Designing an antibody against a Pseudomonas phosphopantetheine-binding protein

Our target is a phosphopantetheine-binding protein from Pseudomonas: MSLESDIQELFIAKLGSAITSKTALTDRLTDIVSLTEIIKSIENKFDVVLSDDMVAQAKTVGSLVTMVEIERDSLGRSGPRQMDY

We start from this antibody Fv, its heavy (HC) and light (LC) chains each numbered sequentially: VH: DVQLQESGPSLVKPSQTLSLTCSVTGDSITNQEWSWIRKFPGNRLEYMGYVSYSGSTLYNPSLKSRISITRDTSKNQYYLDLNSVTTEDTATYYCANIDLDYWGQGTLVTVSA VL: DIVLTQSPATLSVTPGNSVSLSCRASQSIIYFLHWYQQKSHESPRLLIKYGSVRASGIPSRFRGRGRGTRFRLSINSVETEDFGMYFCQQDYSWTSTFGGGTKLEIK

The two are predicted to dock like this:
């Protein structure tokens, strides 16, 4: 929830439009400079690395939020991967 | 909340075009991206394609020459047209959003002479 | 094309016991794998997204794990409402694909 709101605000700051978790990334963000800036801001704010391959596969803002959540969890834990069992 | 409902014929003859409508309520169809999926007898699911936010489309390569997905924003509906059907196109057809977390009820379409 | 292979095809279980369902991808899909339940005469229901994240409203007895090519869905203490078909789905590629399904049935 807080993570989602923070990421939505980064999109709003760059795009100036209404953003929800269902906002599409596939062809709404045709300006590569704007997308690169938003991704960079996310990486800096949340201390994550989002590979180009992962970013290319995110279809909605909500998809990206979930990916950041997973990457924060993964990078915040050195050693064996922890999963919900 | 978003709701989707498929409508169209339940029986189509071989070589004809299968045409289905998805009616969307609870959101404007221009705010999301929308998919068609079908389930064959024997429980095999196939992703057919989607229409994007801008109205662009992406189709399963196995269907590319036969499939068309369109929308009418004034009716808040999007459509599936599948040309030149055969009995192998008999399936339950679902509309869904691109994240596949909202699904219609599904409609069975039988292709039979 | 990315092929998802689900096993077993059928799994018979007594309510109260726990089960684990497998989905294997023909190539790495990172964690772009999602799990669905479909009961008779119902639409698919999203259970787990991105290998491990429960969808809204999904009971905690459903747990997902995996990254790369190997994914599992676990159901602790199966309830009578859990019987039905389970599908994995990937959206790593341009065209999404589904596994062949696992039928969970009462023993």
């Amino acid at each position: 929830m807080s993570l989602e709101s923070d990421i939505q605000e980064l999109f709003i700051a760059k795009l100036g439009s209404a953003i929800t978790s269902k906002t599409a990334l596939t062809d709404r963000l045709t300006d590569i400079v704007s997308l690169t800036e938003i991704i960079k801001s996310i990486e800096n704010k949340f201390d994550v690395v989002l590979s180009d391959d992962m970013v290319a596969q995110a279809k909605t803002v909500g998809s990206l939020v979930t990916m950041v959540e997973i990457e924060r969890d993964s990078l915040g834990r050195s050693g064996p991967r922890q999963m919900d069992y | 909340d978003v709701q989707l409902q498929e409508s169209g014929p339940s029986l189509v003859k071989p070589s004809q075009t299968l045409s289905l409508t998805c009616s969307v309520t609870g959101d404007s169809i221009t705010n999301q991206e929308w998919s068609w999926i079908r389930k064959f007898p024997g429980n095999r699911l196939e992703y057919m394609g989607y229409v994007s936010y801008s109205g662009s489309t992406l189709y399963n390569p196995s269907l590319k020459s036969r499939i068309s997905i369109t929308r009418d924003t004034s009716k808040n509906q999007y459509y599936l047209d599948l040309n030149s059907v055969t009995t192998e196109d008999t399936a339950t057809y679902y509309c869904a959003n691109i994240d596949l977390d909202y699904w219609g009820q599904g409609t069975l379409v039988t292709v039979s002479a | 094309d990315i092929v998802l292979t689900q096993s077993p095809a059928t799994l018979s279980v007594t309510p109260g016991n726990s089960v684990s369902l497998s989905c294997r991808a023909s190539q790495s899909i990172i964690y772009f794998l999602h799990w669905y339940q479909q009961k008779s005469h119902e639409s698919p229901r999203l259970l787990i997204k991105y290998g491990s994240v429960r969808a809204s409203g999904i009971p905690s007895r459903f747990r997902g794990r995996g990254r790369g090519t190997r994914f599992r869905l676990s159901i602790n203490s199966v309830e009578t409402e859990d019987f039905g078909m389970y599908f994995c789905q990937q959206d790593y590629s341009w065209t999404s694909t589904f596994g062949g399904g696992t039928k969970l049935e009462i023993k």

Nothing here is measured; all structures and binding effects are computational predictions.

We begin in CDR-H1 with HC N31Y and HC Q32M. The asparagine only grazes target K22, while the glutamine packs against it. If both are introduced, binding is predicted to improve, so this becomes the working design. HC M32 still rests on K22, and HC Y31 reaches target R28 and L29, hydrogen bonding to R28 and, backbone to backbone, to A24. That extra reach plausibly helps, although HC D99 loses its salt bridge to K22.

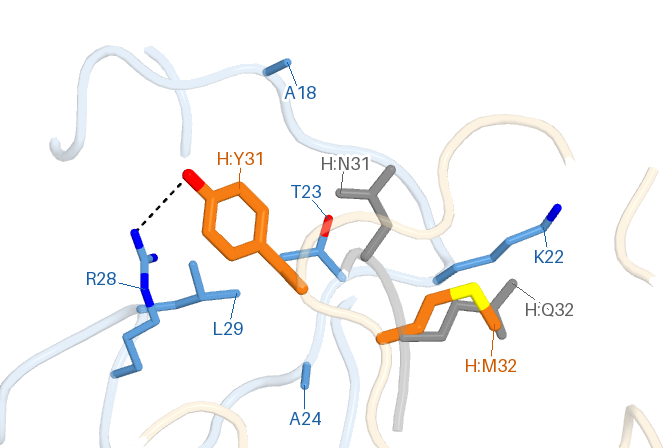
HC N31Y and HC Q32M near target K22, A24, R28 and L29, with old side chains gray, new ones orange and target residues blue. Dashes in these pictures mark polar contacts in a single prediction; the text follows the consensus of the predictions, so the two can differ.

Next come HC Y102K in CDR-H3 and LC Y50F in CDR-L2. The first tyrosine lies against target K22; the second hydrogen bonds to S63 and covers T66, M67 and I70. Together they give a predicted affinity that is severely compromised. No reliable pose emerges, so we can only suspect repulsion between lysines, or the missing hydroxyl.

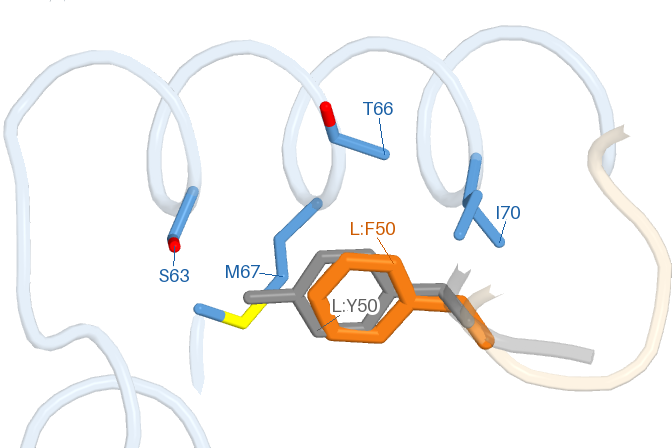
LC Y50F beside target S63, T66, M67 and I70.

Now take HC E33Y with LC S93Q, in CDR-L3. The glutamate touches target A24 and hydrogen bonds to T26, close to the like charge of D27; the serine brushes Q57. This pair is likely a setback for binding. HC Y33 keeps the T26 bond and adds one to the D27 backbone, while LC Q93 stays peripheral. These contacts do not explain the decline.

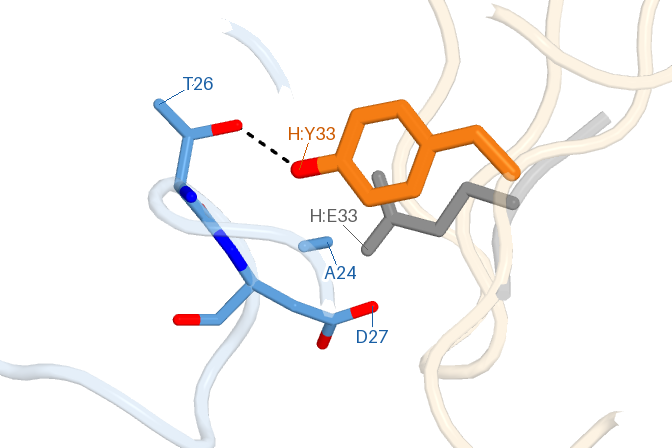
HC E33Y with target A24, T26 and D27.

HC M32W and LC I30N replace the methionine on target K22 and a CDR-L1 isoleucine skimming D53 and M54. With both in place, we expect weaker binding. The tryptophan still meets K22, and the asparagine hardly reaches M54, but backbone bonds to target A24 and K59 disappear. Perhaps the bulky ring shifts the fit.

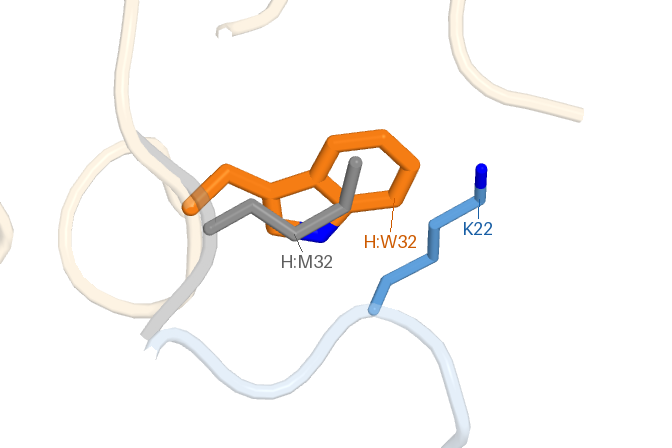
HC M32W against target K22.

HC Y31Q and HC E33T change the tyrosine on target R28 and L29 and the glutamate on A24 and T26. Introduced into the binder, they compromise computed affinity. The hydrogen bonds to A24 and T26 survive, but both positions lose their packing, and the R28 bond goes too. Polar links alone seem insufficient here.

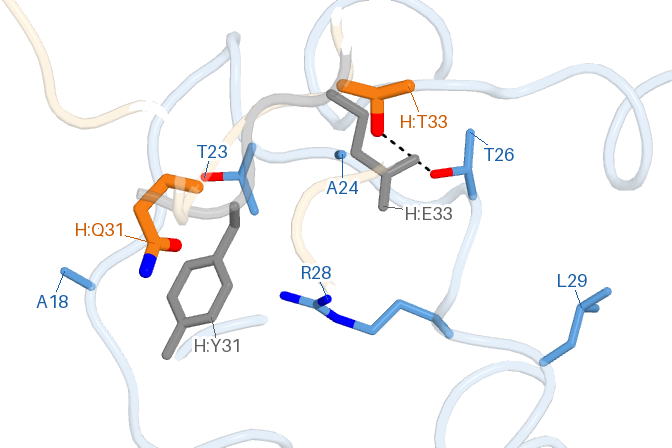
HC Y31Q and HC E33T around target A24, T26, R28 and L29.

The next design combines HC Y31M, at that same tyrosine, with LC Y31W in CDR-L1, where tyrosine covers target M54 and I70 and hydrogen bonds to E71. The prediction is a step backward. LC W31 keeps that bond and adds M67, while HC M31 trades R28 and L29 for T23. The heavy-chain loss may outweigh the broader light-chain contact.

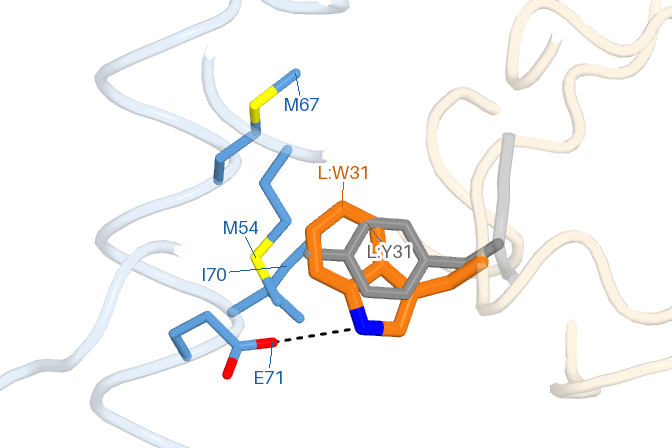
LC Y31W among target M54, M67, I70 and E71.

Consider HC E33D with HC Y53D, in CDR-H2. The glutamate sits near target D27, and the tyrosine leans on R28. If we introduce both, modelled binding improves, and this becomes the working design. HC D33 packs on A24, and HC D53 has no stable partner in this model. Shortening the acid may ease repulsion from D27, and a negative charge may suit nearby R28, but we cannot divide the credit.

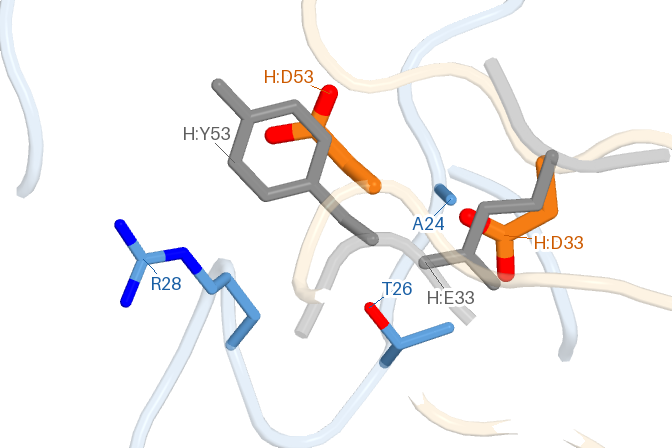
HC E33D and HC Y53D near target A24, T26 and R28.

We turn to the third CDRs with HC D99L and LC W94V. The aspartate hydrogen bonds to target T60 and S63, and the tryptophan lies against K59. The pair gives a lower predicted affinity. Leucine touches K59 and T60 but cannot make those bonds, and valine falls short of the target. Salt bridges appearing elsewhere apparently do not compensate.

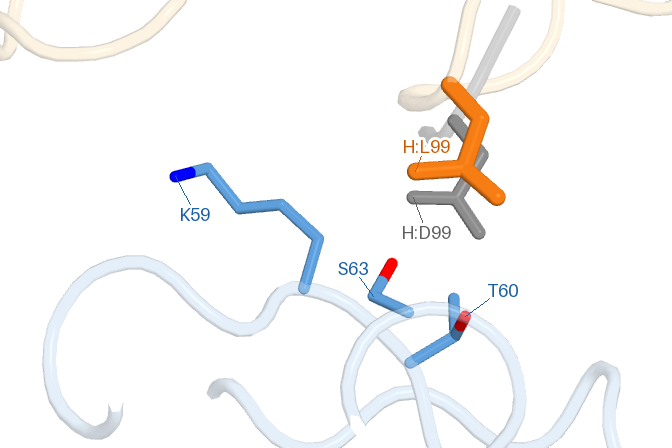
HC D99L beside target K59, T60 and S63.

In CDR-L1, LC Y31H and LC F32W alter the tyrosine on target M54, I70 and E71 and the phenylalanine on M54, Q57 and M67. This is likely a major setback for binding. Tryptophan finds no new partners, and histidine retains only I70. Losing both hydrophobic cover and the E71 bond could be costly on this helical face.

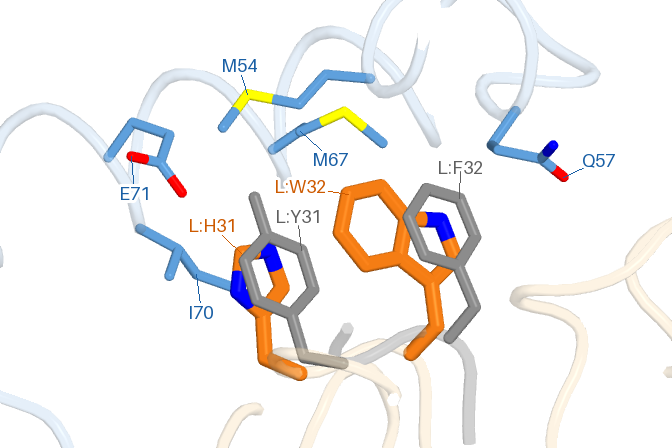
LC Y31H and LC F32W facing target M54, Q57, M67, I70 and E71.

HC S54F replaces a CDR-H2 serine that grazes target D27, and LC Y31F removes the hydroxyl bonded to E71. If both go in, binding is expected to weaken. HC F54 reaches R28, and LC F31 covers M54, M67 and I70. As with histidine, the E71 bond is gone, which suggests that it matters.

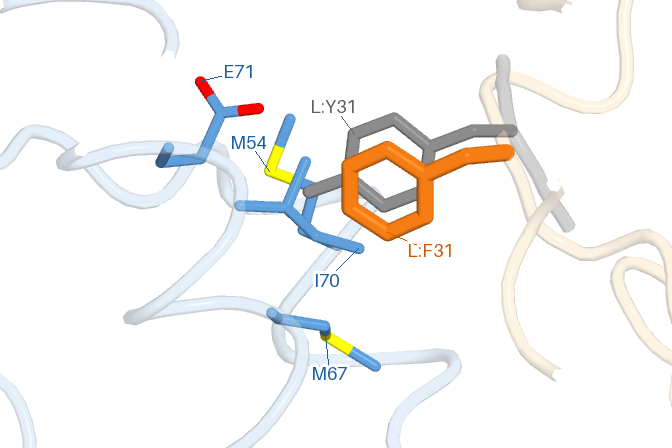
LC Y31F with target M54, M67, I70 and E71.

HC S54Q changes that serine again, alongside LC V53I in CDR-L2, where valine touches target T66 and I70. Computed affinity is compromised. Glutamine packs against D27, but isoleucine keeps only I70, and framework residue LC R67 loses its salt bridge to E71. Even one extra carbon may disturb this edge.

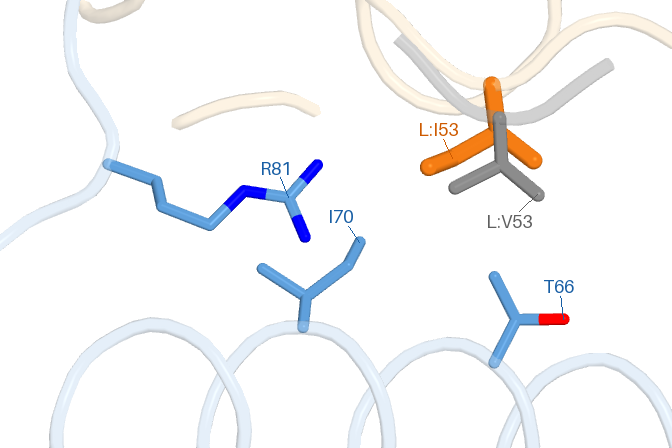
LC V53I near target T66 and I70.

Now we pair HC D33Y, at the aspartate on target A24, with LC S93D, at the serine skimming Q57. This is a predicted loss. The tyrosine touches A24 and T26, LC D93 remains marginal, and HC D99 stops packing against T60. The larger ring may nudge the neighboring loop.

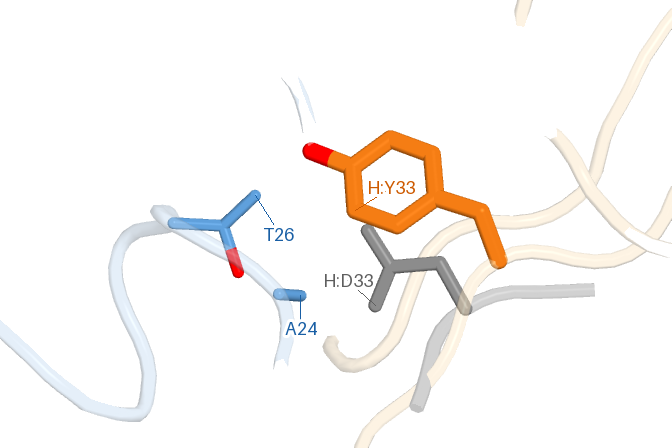
HC D33Y beside target A24 and T26.

HC Y31N restores the starting residue where tyrosine makes its backbone bond to target A24, and LC A55E changes a CDR-L2 alanine with no lasting contact. With these, we expect binding to weaken. Asparagine only brushes K22, T23 and A24, and glutamate finds no partner. Glutamine and methionine kept that backbone bond and also lost out, so the ring itself may be useful.

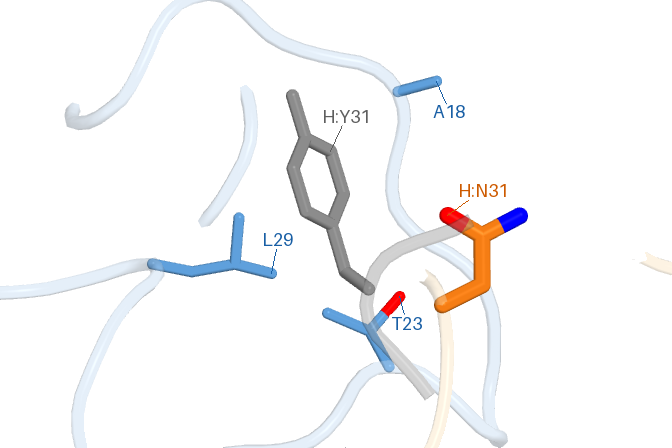
HC Y31N near target A18, T23 and L29.

Next are HC S54E, at the serine by target D27, and HC I98W, at a CDR-H3 isoleucine resting on K59. Together they give a sharply reduced predicted affinity. The pose is too uncertain to read, though repulsion from D27 and crowding at K59 are both plausible.

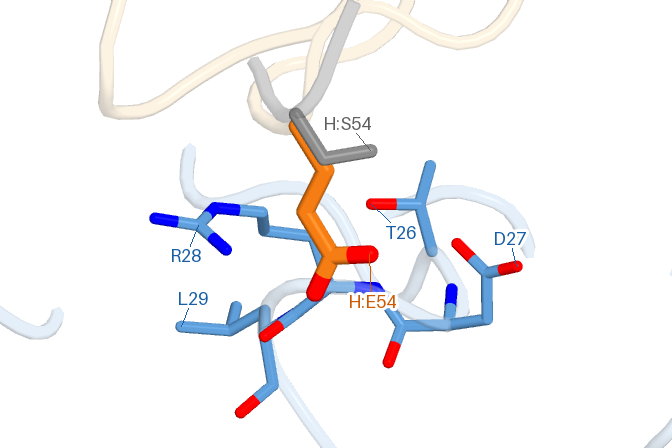
HC S54E, laid onto the working design's pose, near target T26, D27 and R28.

HC M32W with HC I98W enlarges the side chains on target K22 and K59. This is likely a severe setback for binding, again without a trustworthy pose. HC W32 held a pose earlier, so suspicion falls on HC W98, although it is never tested alone.

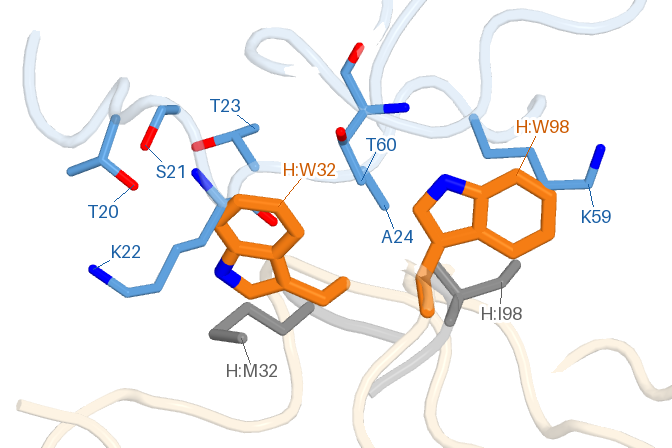
HC M32W and HC I98W, laid onto the working design's pose, around target K22 and K59.

HC Y102W changes the ring on target K22, and LC S93Q the serine at the edge of Q57. If both are introduced, predicted binding improves, and we carry them forward as the working design. Tryptophan packs against K22, and HC D99 regains its salt bridge there, although LC Y50 loses its bond to S63. The glutamine makes no steady contact, so my guess is that the broader ring helps position the lysine.

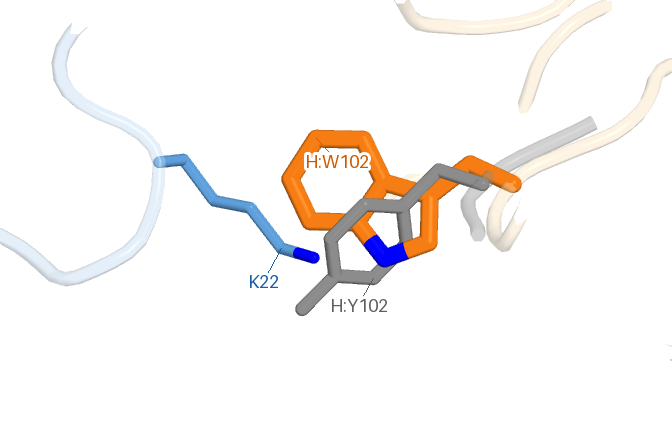
HC Y102W against target K22.

Now HC D33Y replaces an aspartate that in this model hydrogen bonds to target T26, while HC W102Y reverses the change at K22. The computed affinity falls. HC Y33 spreads over A24, T26 and K59, but HC S52 and HC S54 lose their bonds to D27. HC Y102 still touches K22, yet the HC D99 bridge vanishes, consistent with tryptophan supporting it.

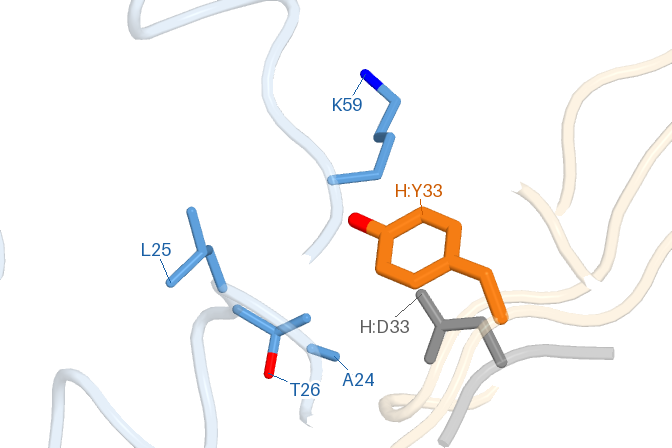
HC D33Y among target A24, T26 and K59.

HC W102D and LC I30W replace the tryptophan on target K22 and the isoleucine on M54. We predict a large setback. HC D102 forms a salt bridge to K22, but HC D99 loses its own; LC W30 touches M54, but LC Y31 no longer does. Each newcomer seems to displace a neighbor's contact.

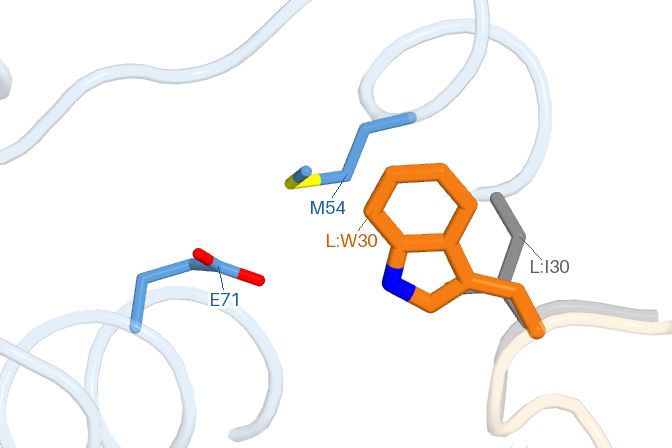
LC I30W near target M54 and E71.

The best design overall carries HC N31Y, Q32M, E33D, Y53D and Y102W, plus LC S93Q. Its predicted binding is far better than at the start, with moderate confidence in the interface: VH: DVQLQESGPSLVKPSQTLSLTCSVTGDSITYMDWSWIRKFPGNRLEYMGYVSDSGSTLYNPSLKSRISITRDTSKNQYYLDLNSVTTEDTATYYCANIDLDWWGQGTLVTVSA VL: DIVLTQSPATLSVTPGNSVSLSCRASQSIIYFLHWYQQKSHESPRLLIKYGSVRASGIPSRFRGRGRGTRFRLSINSVETEDFGMYFCQQDYQWTSTFGGGTKLEIK

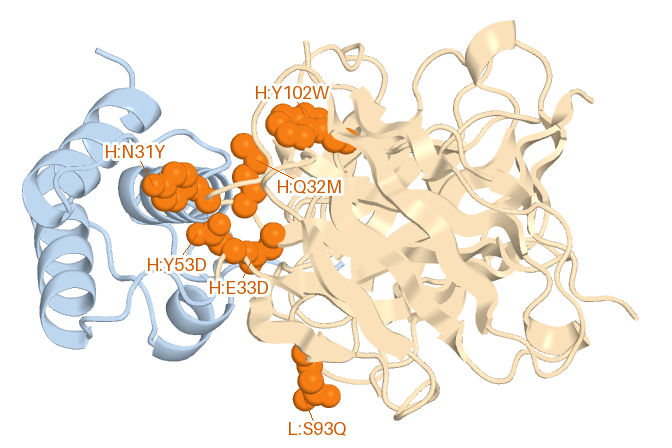
The final complex, with the target pale blue, the binder pale orange and side chains that differ from the start as orange spheres.

So what does this target want? Substitutions came in pairs, so individual preferences remain inferences. Around target K22, the predictions favor packing from HC M32 and HC W102, with salt bridges from HC D99 and HC D101. Along the target loop from A24 to R28, they favor aromatic HC Y31, short acids at HC 33 and HC 53, which in the final model engage T26 and R28, and small serines at HC 52 and HC 54 bonding to D27. At target K59, they favor the modest bulk of HC I98.

On the target's helices, the predictions favor hydrophobic cover of M54, T66, M67 and I70 by LC I30, Y31, F32, Y50 and V53. LC Y92 meets target Q57, while the LC Y31 hydroxyl and LC R67 hold E71. They argue against charge at HC 102, tyrosine at HC 33, larger side chains at HC 54, and tryptophan at HC 32, HC 98 or LC 30. Above all, they favor new contacts that leave the existing network intact.